# Mutating a minibinder against a chytrid small GTPase

The target was a small monomeric GTPase from Chytridiomycota incertae sedis, possibly represented by a single domain.

Target sequence: MVATTEAPANTSALEAKKVVVVGSASSGKSALVQRNKSSLKIWCCGGHERYRALLEQFFVGASAVILCFDMLSTQSFQELPFWYNEFKRNSPDALAIIVGTKSDDADSIKVPVQDALKQAKEWSVEFRAVSSKTGMNVTELFDHVMTNLP

Its binding site combined a strand, the following loop and a helix rich in hydrophobic side chains, with a polar patch alongside. The binder was a 63-residue protein with three helices.

Starting binder: MKSEEQLEREARELAERVARRHKERTGEEFSEDELEGFYEELLSFMTNGYTAQELLDLIDRSQ

The predicted pose of the binder on its target:
Amino acid sequence: MVATTEAPANTSALEAKKVVVVGSASSGKSALVQRNKSSLKIWCCGGHERYRALLEQFFVGASAVILCFDMLSTQSFQELPFWYNEFKRNSPDALAIIVGTKSDDADSIKVPVQDALKQAKEWSVEFRAVSSKTGMNVTELFDHVMTNLP
Amino acid sequence: MKSEEQLEREARELAERVARRHKERTGEEFSEDELEGFYEELLSFMTNGYTAQELLDLIDRSQ
């Protein structure tokens, strides 16, 4: 048996890993992506699925899929199953995680955490609430993704 | 080589061009949300080295 001695932080750890962020146009994806300080390559898509070949190419090589919704928008949460099905169809081996944005405005939340947790349990994925406005849990999200890439 | 502003402009122009072509062929308009999401997708591709022509080829293959 030939054992590799290369550390995980070698050249391969410095290569950009592709992360796909999907969700409705109002899900807060862009603000979340702008807070990314990791070396991850972030691809963003929301609200359009007319061109199957384009969508298939969008998912090619994805190591992780962030299924993004706005905790202030029930419509954005109701759109998650569409994106979950696209993830399963195109990149089922990728790490998948549900992310609820805008969690900092507790009085305005329309999607209870328990609904998000129930969905995450049904899909056997994790759920994380973040706030791109305050930065709450965003670093932890990207650190978690970096650590758990397949 | 292209600036972020140039990529954003090109992605927006391509998204609008495709939406106009879609309306001409089918009579359907993209909603505002659809167009914005499509723009974001095209920009992601262009930021990662895809040309407008390569994206049009993928789009045409879907039809």
């Amino acid at each position: 048996m030939v054992a590799t001695t290369e550390a995980p932080a070698n050249t391969s750890a410095l290569e950009a890993k592709k992360v796909v962020v999907v969700g409705s146009a109002s899900s807060g994806k862009s603000a979340l992506v702008q807070r990314n300080k990791s070396s991850l390559k972030i691809w963003c898509c929301g609200g359009h699925e007319r061109y199957r070949a384009l969508l298939e190419q969008f998912f090619v090589g994805a190591s992780a899929v962030i299924l993004c919704f706005d905790m202030l928008s029930t419509q954005s949460f109701q759109e998650l199953p569409f994106w979950y099905n696209e993830f399963k169809r195109n990149s089922p081996d990728a790490l998948a995680i549900i992310v609820g944005t805008k969690s900092d405005d507790a009085d305005s939340i329309k999607v209870p955490v328990q609904d998000a947790l129930k969905q995450a349990k049904e899909w056997s994925v994790e759920f994380r609430a973040v706030s791109s406005k305050t930065g709450m849990n965003v670093t932890e999200l990207f650190d978690h993704v970096m650590t758990n890439l397949p | 080589m292209k600036s972020e502003e140039q990529l954003e402009r090109e992605a927006r122009e391509l998204a609008e061009r495709v939406a106009r072509r879609h309306k001409e062929r089918t009579g359907e308009e993209f909603s505002e949300d659809e167009l914005e999401g499509f723009y974001e997708e095209l920009l992601s591709f262009m930021t990662n080295g895809y040309t407008a022509q390569e994206l049009l080829d993928l789009i045409d293959r879907s039809q």

All structures and binding effects described here were predicted computationally, and none was measured in an experiment.

At the start, binder helix 2 ran past target Trp43, Cys44 and Cys45 and reached Leu54 and Phe58. Helix 1 and the next loop met target Arg50 and Tyr51, while helix 3 touched the target between Tyr51 and Gln57. Every mutation was in the binder, and each mutant was built from and compared with the incumbent, the best design so far.

## F38W

Binder Phe38, in helix 2, rested against target His48 and Tyr51. With tryptophan there, the mutant ranked lower. Trp38 hydrogen-bonded to target His48 and reached Leu54, but binder Val18 lost target Tyr51, and binder Glu28 and Phe30 lost target Arg50. The larger ring probably disturbed its neighbours, offsetting its own gains.

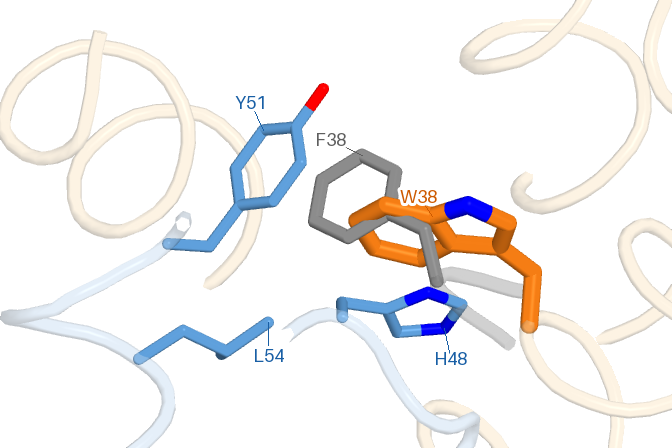
F38W beside target His48, Tyr51 and Leu54, with the old side chain gray, the new one orange and target residues blue. Throughout, dashed lines are the polar contacts of just the one model drawn; the text goes by what most predictions agree on, which may be fewer bonds.

## E29R

This mutation reversed the charge of binder Glu29, a loop residue that only grazed target Arg50. Predicted affinity was essentially unchanged, and the incumbent stayed. Arginine made the same marginal contact, suggesting that charge mattered little at this edge.

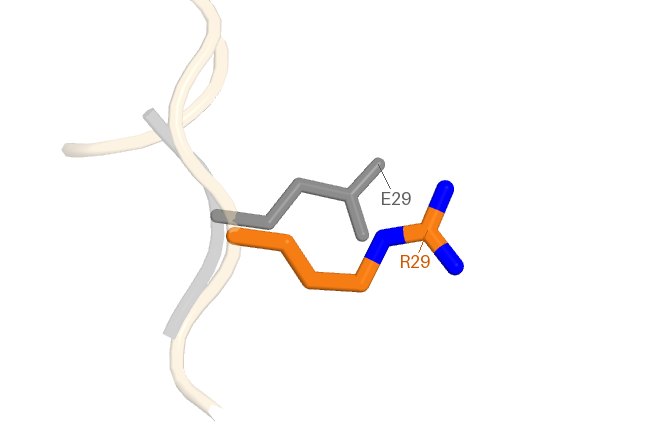
E29R, with no target residue near enough to be drawn.

## V18T + E41I + F45V + L58F

Binder Val18 touched target Tyr51, while binder Glu41, Phe45 and Leu58 converged on target Leu54 and its surroundings. The mutant came out far behind in the prediction. It could not be placed reliably on the target, so no new contacts could be read. Three beta-branched residues, which suit helices poorly, may have contributed, but no single mutation could be blamed.

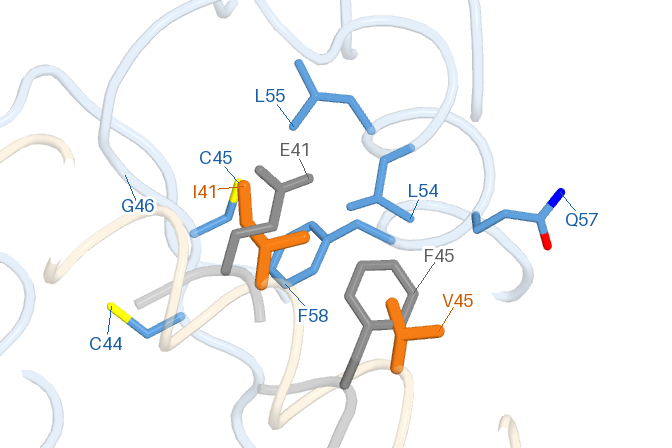
E41I and F45V, with target residues including Cys45, Leu54, Gln57 and Phe58.

## E28F + E41D

Binder Glu28 formed a salt bridge from its loop to target Arg50, and Glu41 in helix 2 lay against target Cys45, Leu54 and Phe58. Replacing both made predicted affinity much lower. Phe28 leaned on the arginine without pairing its charge, while the shorter Asp41 hydrogen-bonded to target Tyr51 and the Gly46 backbone. The binder shifted and lost contacts made by its Val18, His22 and Phe30, a plausible source of the decline.

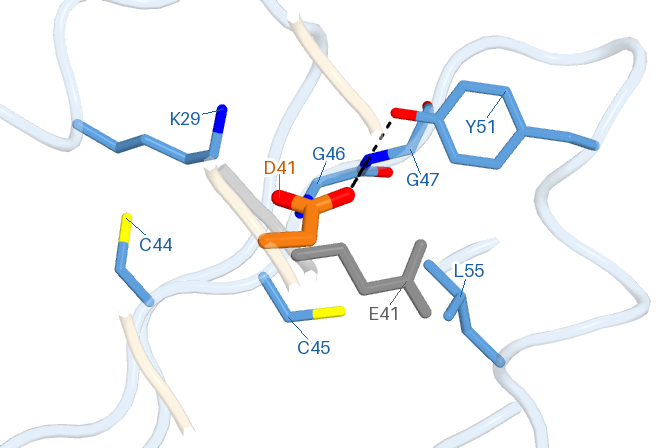
E41D, with target residues including Cys45, Gly46 and Tyr51.

## E28R + E40A + E41K + F45L

Binder Glu28 and Glu40 formed salt bridges with target Arg50 and Lys29, respectively, while binder Glu41 and Phe45 shared target Leu54 and Phe58. The mutant ranked about level with the incumbent and was not kept. Both bridges disappeared, the new lysine bonded to the target Gly46 backbone, and both it and Leu45 touched target Phe58. The contacts did not explain why so many losses were tolerated.

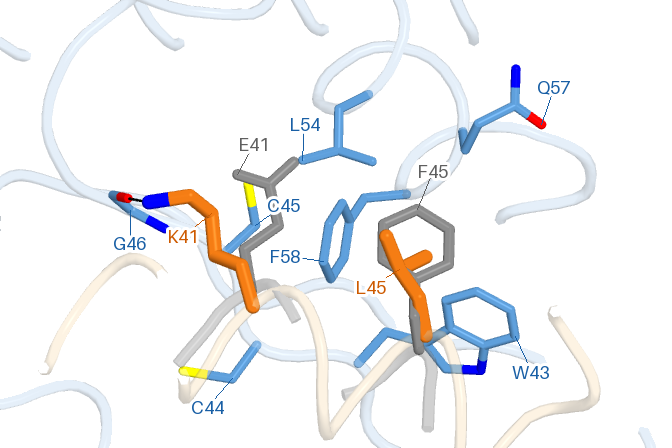
E41K and F45L near target Trp43, Gly46, Leu54 and Phe58.

## F38L + N48Y

In binder helix 2, Phe38 contacted target His48 and Tyr51, and Asn48 touched only target Trp43. The mutant outperformed the starting design in silico and became the incumbent. Leu38 retained the Tyr51 contact, while Tyr48 spanned target Lys41 and Trp43 and hydrogen-bonded to the Ile42 backbone. Binder Ile59 also gained target Leu54. Tyrosine's broad ring and hydroxyl plausibly suited the strand, although this pair alone could not assign credit.

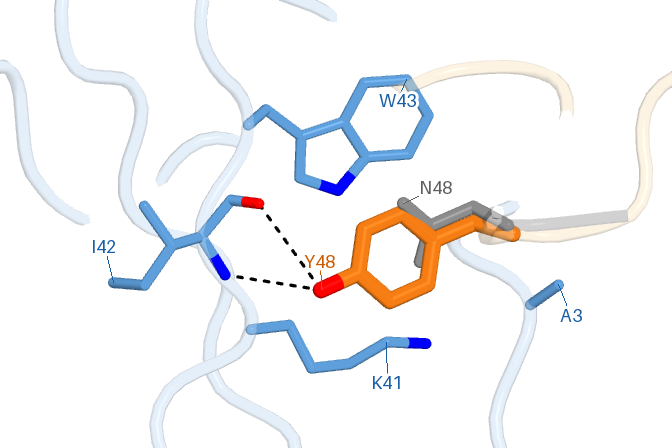
N48Y alongside target Lys41, Ile42 and Trp43.

## G37V + L38I + E41K + S44A

Along binder helix 2, Gly37 skimmed the target loop, Leu38 touched target Tyr51, and Glu41 met target Cys45 and Leu54. Binder Ser44 contacted target Trp43 and bonded to the Cys44 backbone. The mutant ranked far lower. The new lysine reached target Gly46 and Glu49, but the other replacements made little contact, and alanine had no hydroxyl for the backbone bond. Polar links to target Arg50 also broke, suggesting widespread loosening.

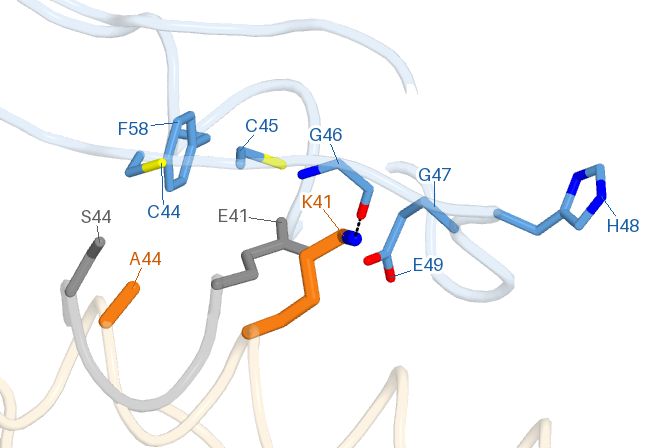
E41K and S44A, with target residues including Cys44, Gly46 and Glu49.

## E8K + A52E + L55I + S62D

Binder Glu8 in helix 1 and Ala52 in helix 3 had no lasting target contact, and binder Leu55 only brushed target Leu54. Ser62, near the binder's end, touched target Tyr51 and bonded to the Arg52 and Ala53 backbone. Predicted affinity was higher, and all four mutations were carried forward.

Asp62 kept those interactions and added contact with target Arg52, while the other three stayed peripheral. Binder Arg61 gained target Ala53, and binder Tyr48 gained target Ile42. A carboxylate suits the exposed backbone amides at the start of a helix, making Asp62 a likely contributor, though it was not isolated.

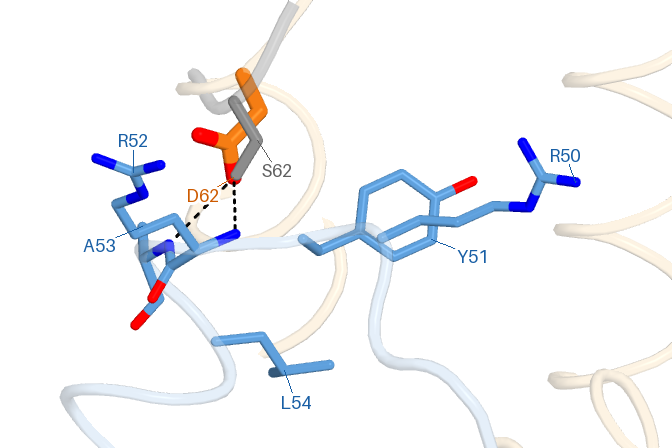
S62D beside the target stretch from Arg50 to Leu54.

## E41D + Y48N

Binder Glu41 shared a backbone hydrogen bond with target Cys44 and touched Cys45 and Leu54, while binder Tyr48 covered target Lys41 through Trp43. This mutant underperformed in silico. Asp41 switched to target Gly46 and Phe58, and Asn48 engaged only Trp43. Each change gave up a bond to the strand's backbone, so either could have hurt.

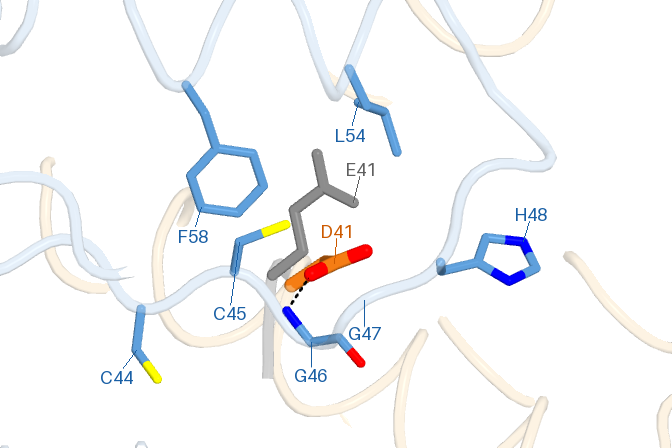
E41D amid target Cys44, Cys45, Gly46, Leu54 and Phe58.

## F30Q

Phe30, in a binder loop, lay against target Arg50 and Tyr51. Glutamine left the ranking about where it was, and phenylalanine was retained. Gln30 made only glancing contact, but binder Leu38 picked up target Tyr51, perhaps compensating for the missing ring.

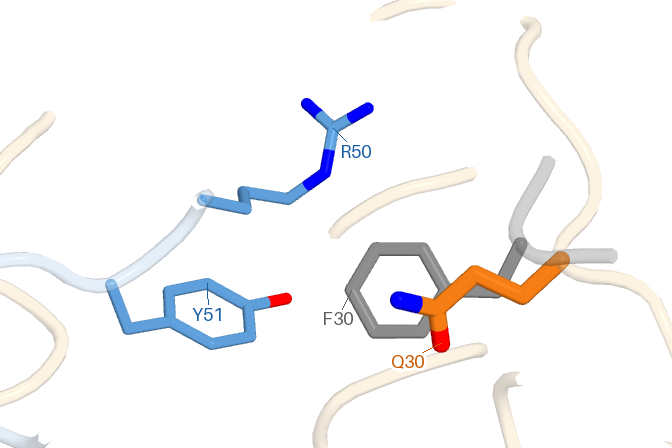
F30Q next to target Arg50 and Tyr51.

## G37N + E41M + L58E + I59V

Binder Gly37 sat near target Gly46 and Gly47, and binder Glu41 spanned the target strand and Leu54. In helix 3, Leu58 touched target Ala53, Leu54 and Gln57, and Ile59 touched target Tyr51 and Leu54. The prediction put this mutant far behind. Asn37 met both glycines and Met41 found hydrophobic partners, yet Glu58 kept only target Leu54 and Val59 only Tyr51. Thinner helix 3 packing and a charge beside a nonpolar surface were plausible costs.

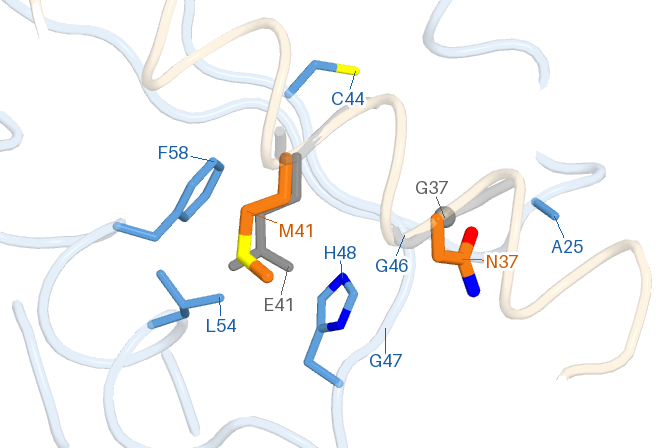
E41M and G37N near target Cys45, Gly46, Gly47, Leu54 and Phe58.

## E34Y + I59M

Glu34 in binder helix 2 formed a salt bridge with target Arg50, and binder Ile59 contacted target Tyr51 and Leu54. Their replacement gave lower predicted affinity. Tyr34 lay along target Gly47, His48 and Arg50, while Met59 kept isoleucine's partners. The added surface may not have repaid the lost charge pair, although methionine's flexibility could also have mattered.

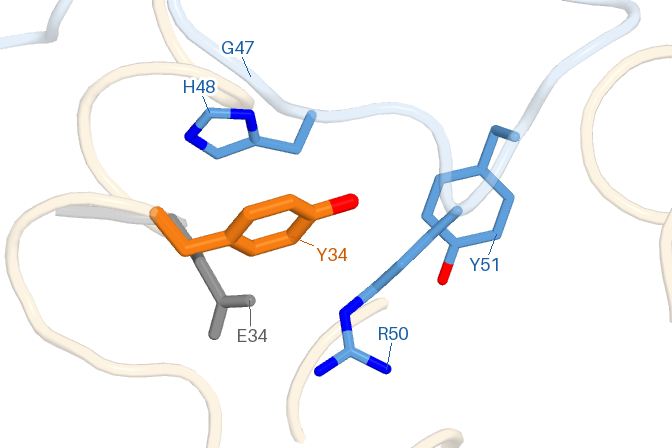
E34Y with target Gly47, His48, Arg50 and Tyr51.

## E41D

Binder Glu41 contacted target Cys44, Cys45 and Leu54, but also sat near the similarly charged Glu49. Shortened by one methylene group, it yielded a mutant that ranked lower. Asp41 again turned to target Gly46 and Phe58, while binder Asp33 lost target Ala25 and binder Glu40 lost target Cys44. Since charge was conserved, glutamate's length probably helped seat helix 2. This mutation alone could account for the direction of the earlier E41D + Y48N result.

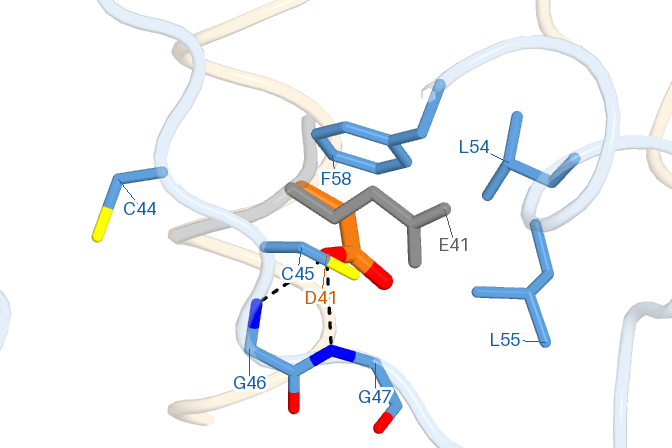
E41D, with target residues including Cys44, Gly46, Leu54 and Phe58.

## L42I

Leu42 in binder helix 2 made only faint contact with target Leu54. The isoleucine mutant performed comparably in silico and was not adopted. Ile42 had no persistent partner. Binder Leu38 gained target Tyr51 as binder Glu41 lost its backbone bond to target Cys44, changes that may have balanced.

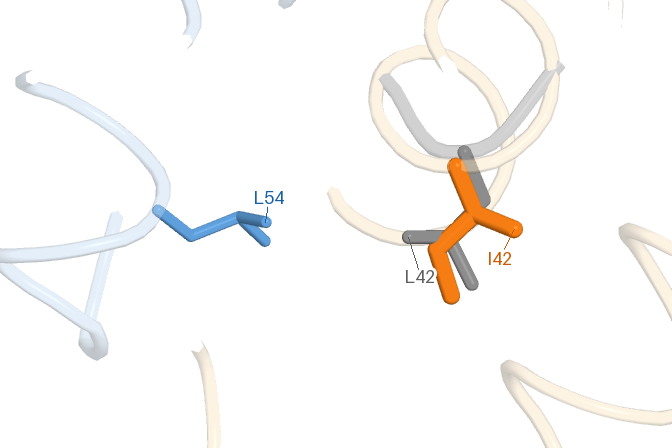
L42I near target Leu54.

## K8R

Lys8 in binder helix 1 scarcely reached target Gln34. With arginine, predicted affinity held about steady, and the incumbent remained. Arg8 made no consistent contact, as might be expected of a conservative swap outside the main interface.

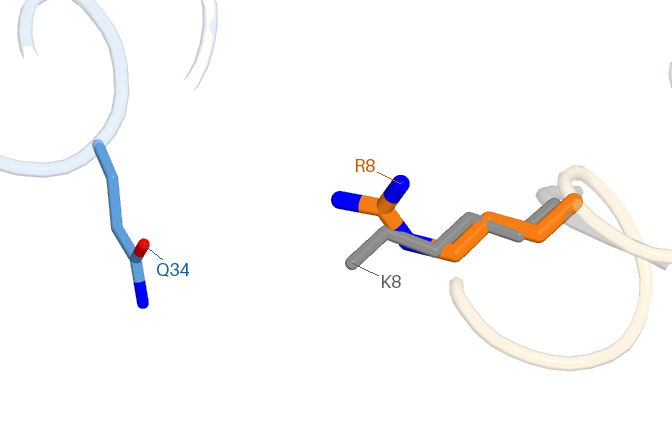
K8R shown with target Gln34.

## L38F

Binder Leu38 now only brushed target Gly46 and Leu54, and this mutation restored the original phenylalanine. The mutant came out ahead in the prediction and became the incumbent. Phe38 settled against target Tyr51, apparently reaching it better than leucine without the disruption seen with tryptophan. This also suggested that N48Y had driven the gain of F38L + N48Y, although the background had since changed.

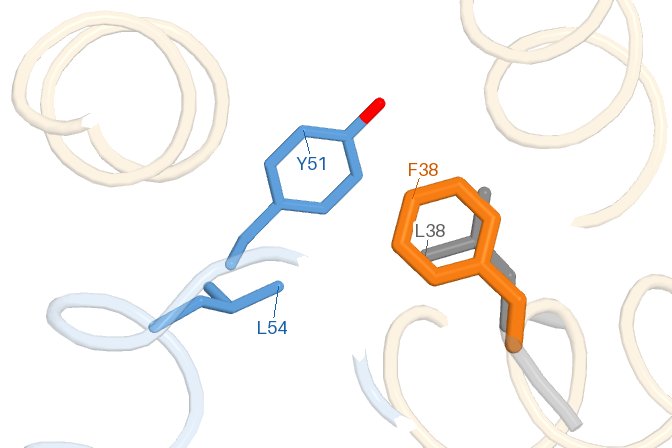
L38F beside target Tyr51 and Leu54.

## K8R + H22D + E41M + Y48N

In binder helix 1, Lys8 had no stable partner and His22 hydrogen-bonded to target Arg50. Binder Glu41 and Tyr48 both bonded to the target strand's backbone. The mutant ranked lower and was dropped. Arg8 stayed uninvolved, Asp22 bonded to target Tyr51, and Asn48 touched only target Trp43. Met41 spread across target Cys45, Glu49, Leu54, Leu55 and Phe58, which apparently did not offset the lost hydrogen bonds.

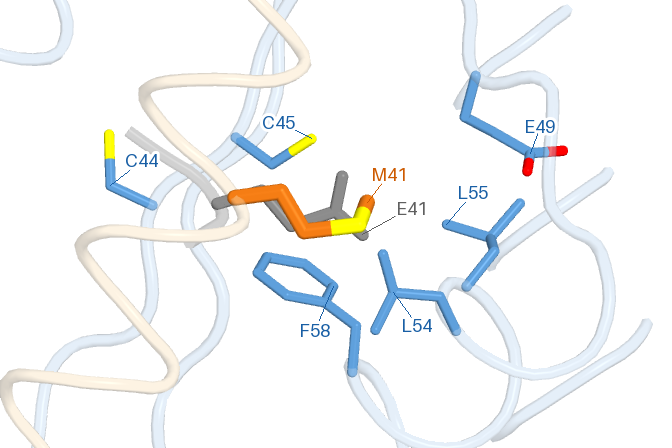
E41M among target Cys44, Cys45, Glu49, Leu54, Leu55 and Phe58.

## The final design: E8K + N48Y + A52E + L55I + S62D

The best design was the incumbent established by L38F. It ranked far higher than the start, and its interface was predicted with confidence.

Final binder: MKSEEQLKREARELAERVARRHKERTGEEFSEDELEGFYEELLSFMTYGYTEQEILDLIDRDQ

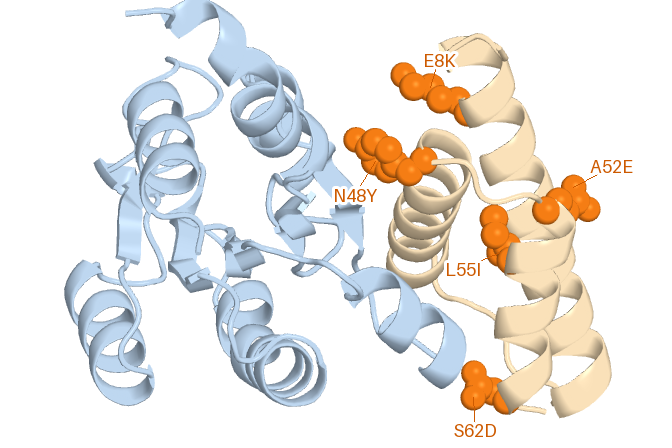
The final complex, with the target pale blue, the binder pale orange and side chains differing from the start as orange spheres.

## What this target wanted from a binder

Along the target strand, the predictions favored aromatic coverage combined with backbone hydrogen bonds. Binder Tyr48 covered target Lys41 through Trp43, and binder Ser44 and Glu41 bonded to target Cys44. The clearest single-mutation preferences were glutamate over aspartate at binder position 41, and phenylalanine over leucine or tryptophan at position 38, facing target Tyr51.

The favored designs also kept hydrophobic binder residues Phe45, Leu58 and Ile59 around target Leu54. Binder His22 and the acidic Glu28 and Glu34 surrounded target Arg50, and binder Asp62 met the start of the target helix. Evidence for these positions came from combined mutations and was less certain, and one combination tolerated replacing Glu28, Glu40, Glu41 and Phe45 together. The single substitutions at binder positions 8, 29, 30 and 42 made little difference.

The predictions argued against an oversized ring at binder position 38 and a shortened acid at 41. More tentatively, they disfavored charge at 58, loss of the acid at 34, and several beta-branched replacements in helix 2 at once. New contacts often failed to raise predicted affinity when established ones were lost in exchange.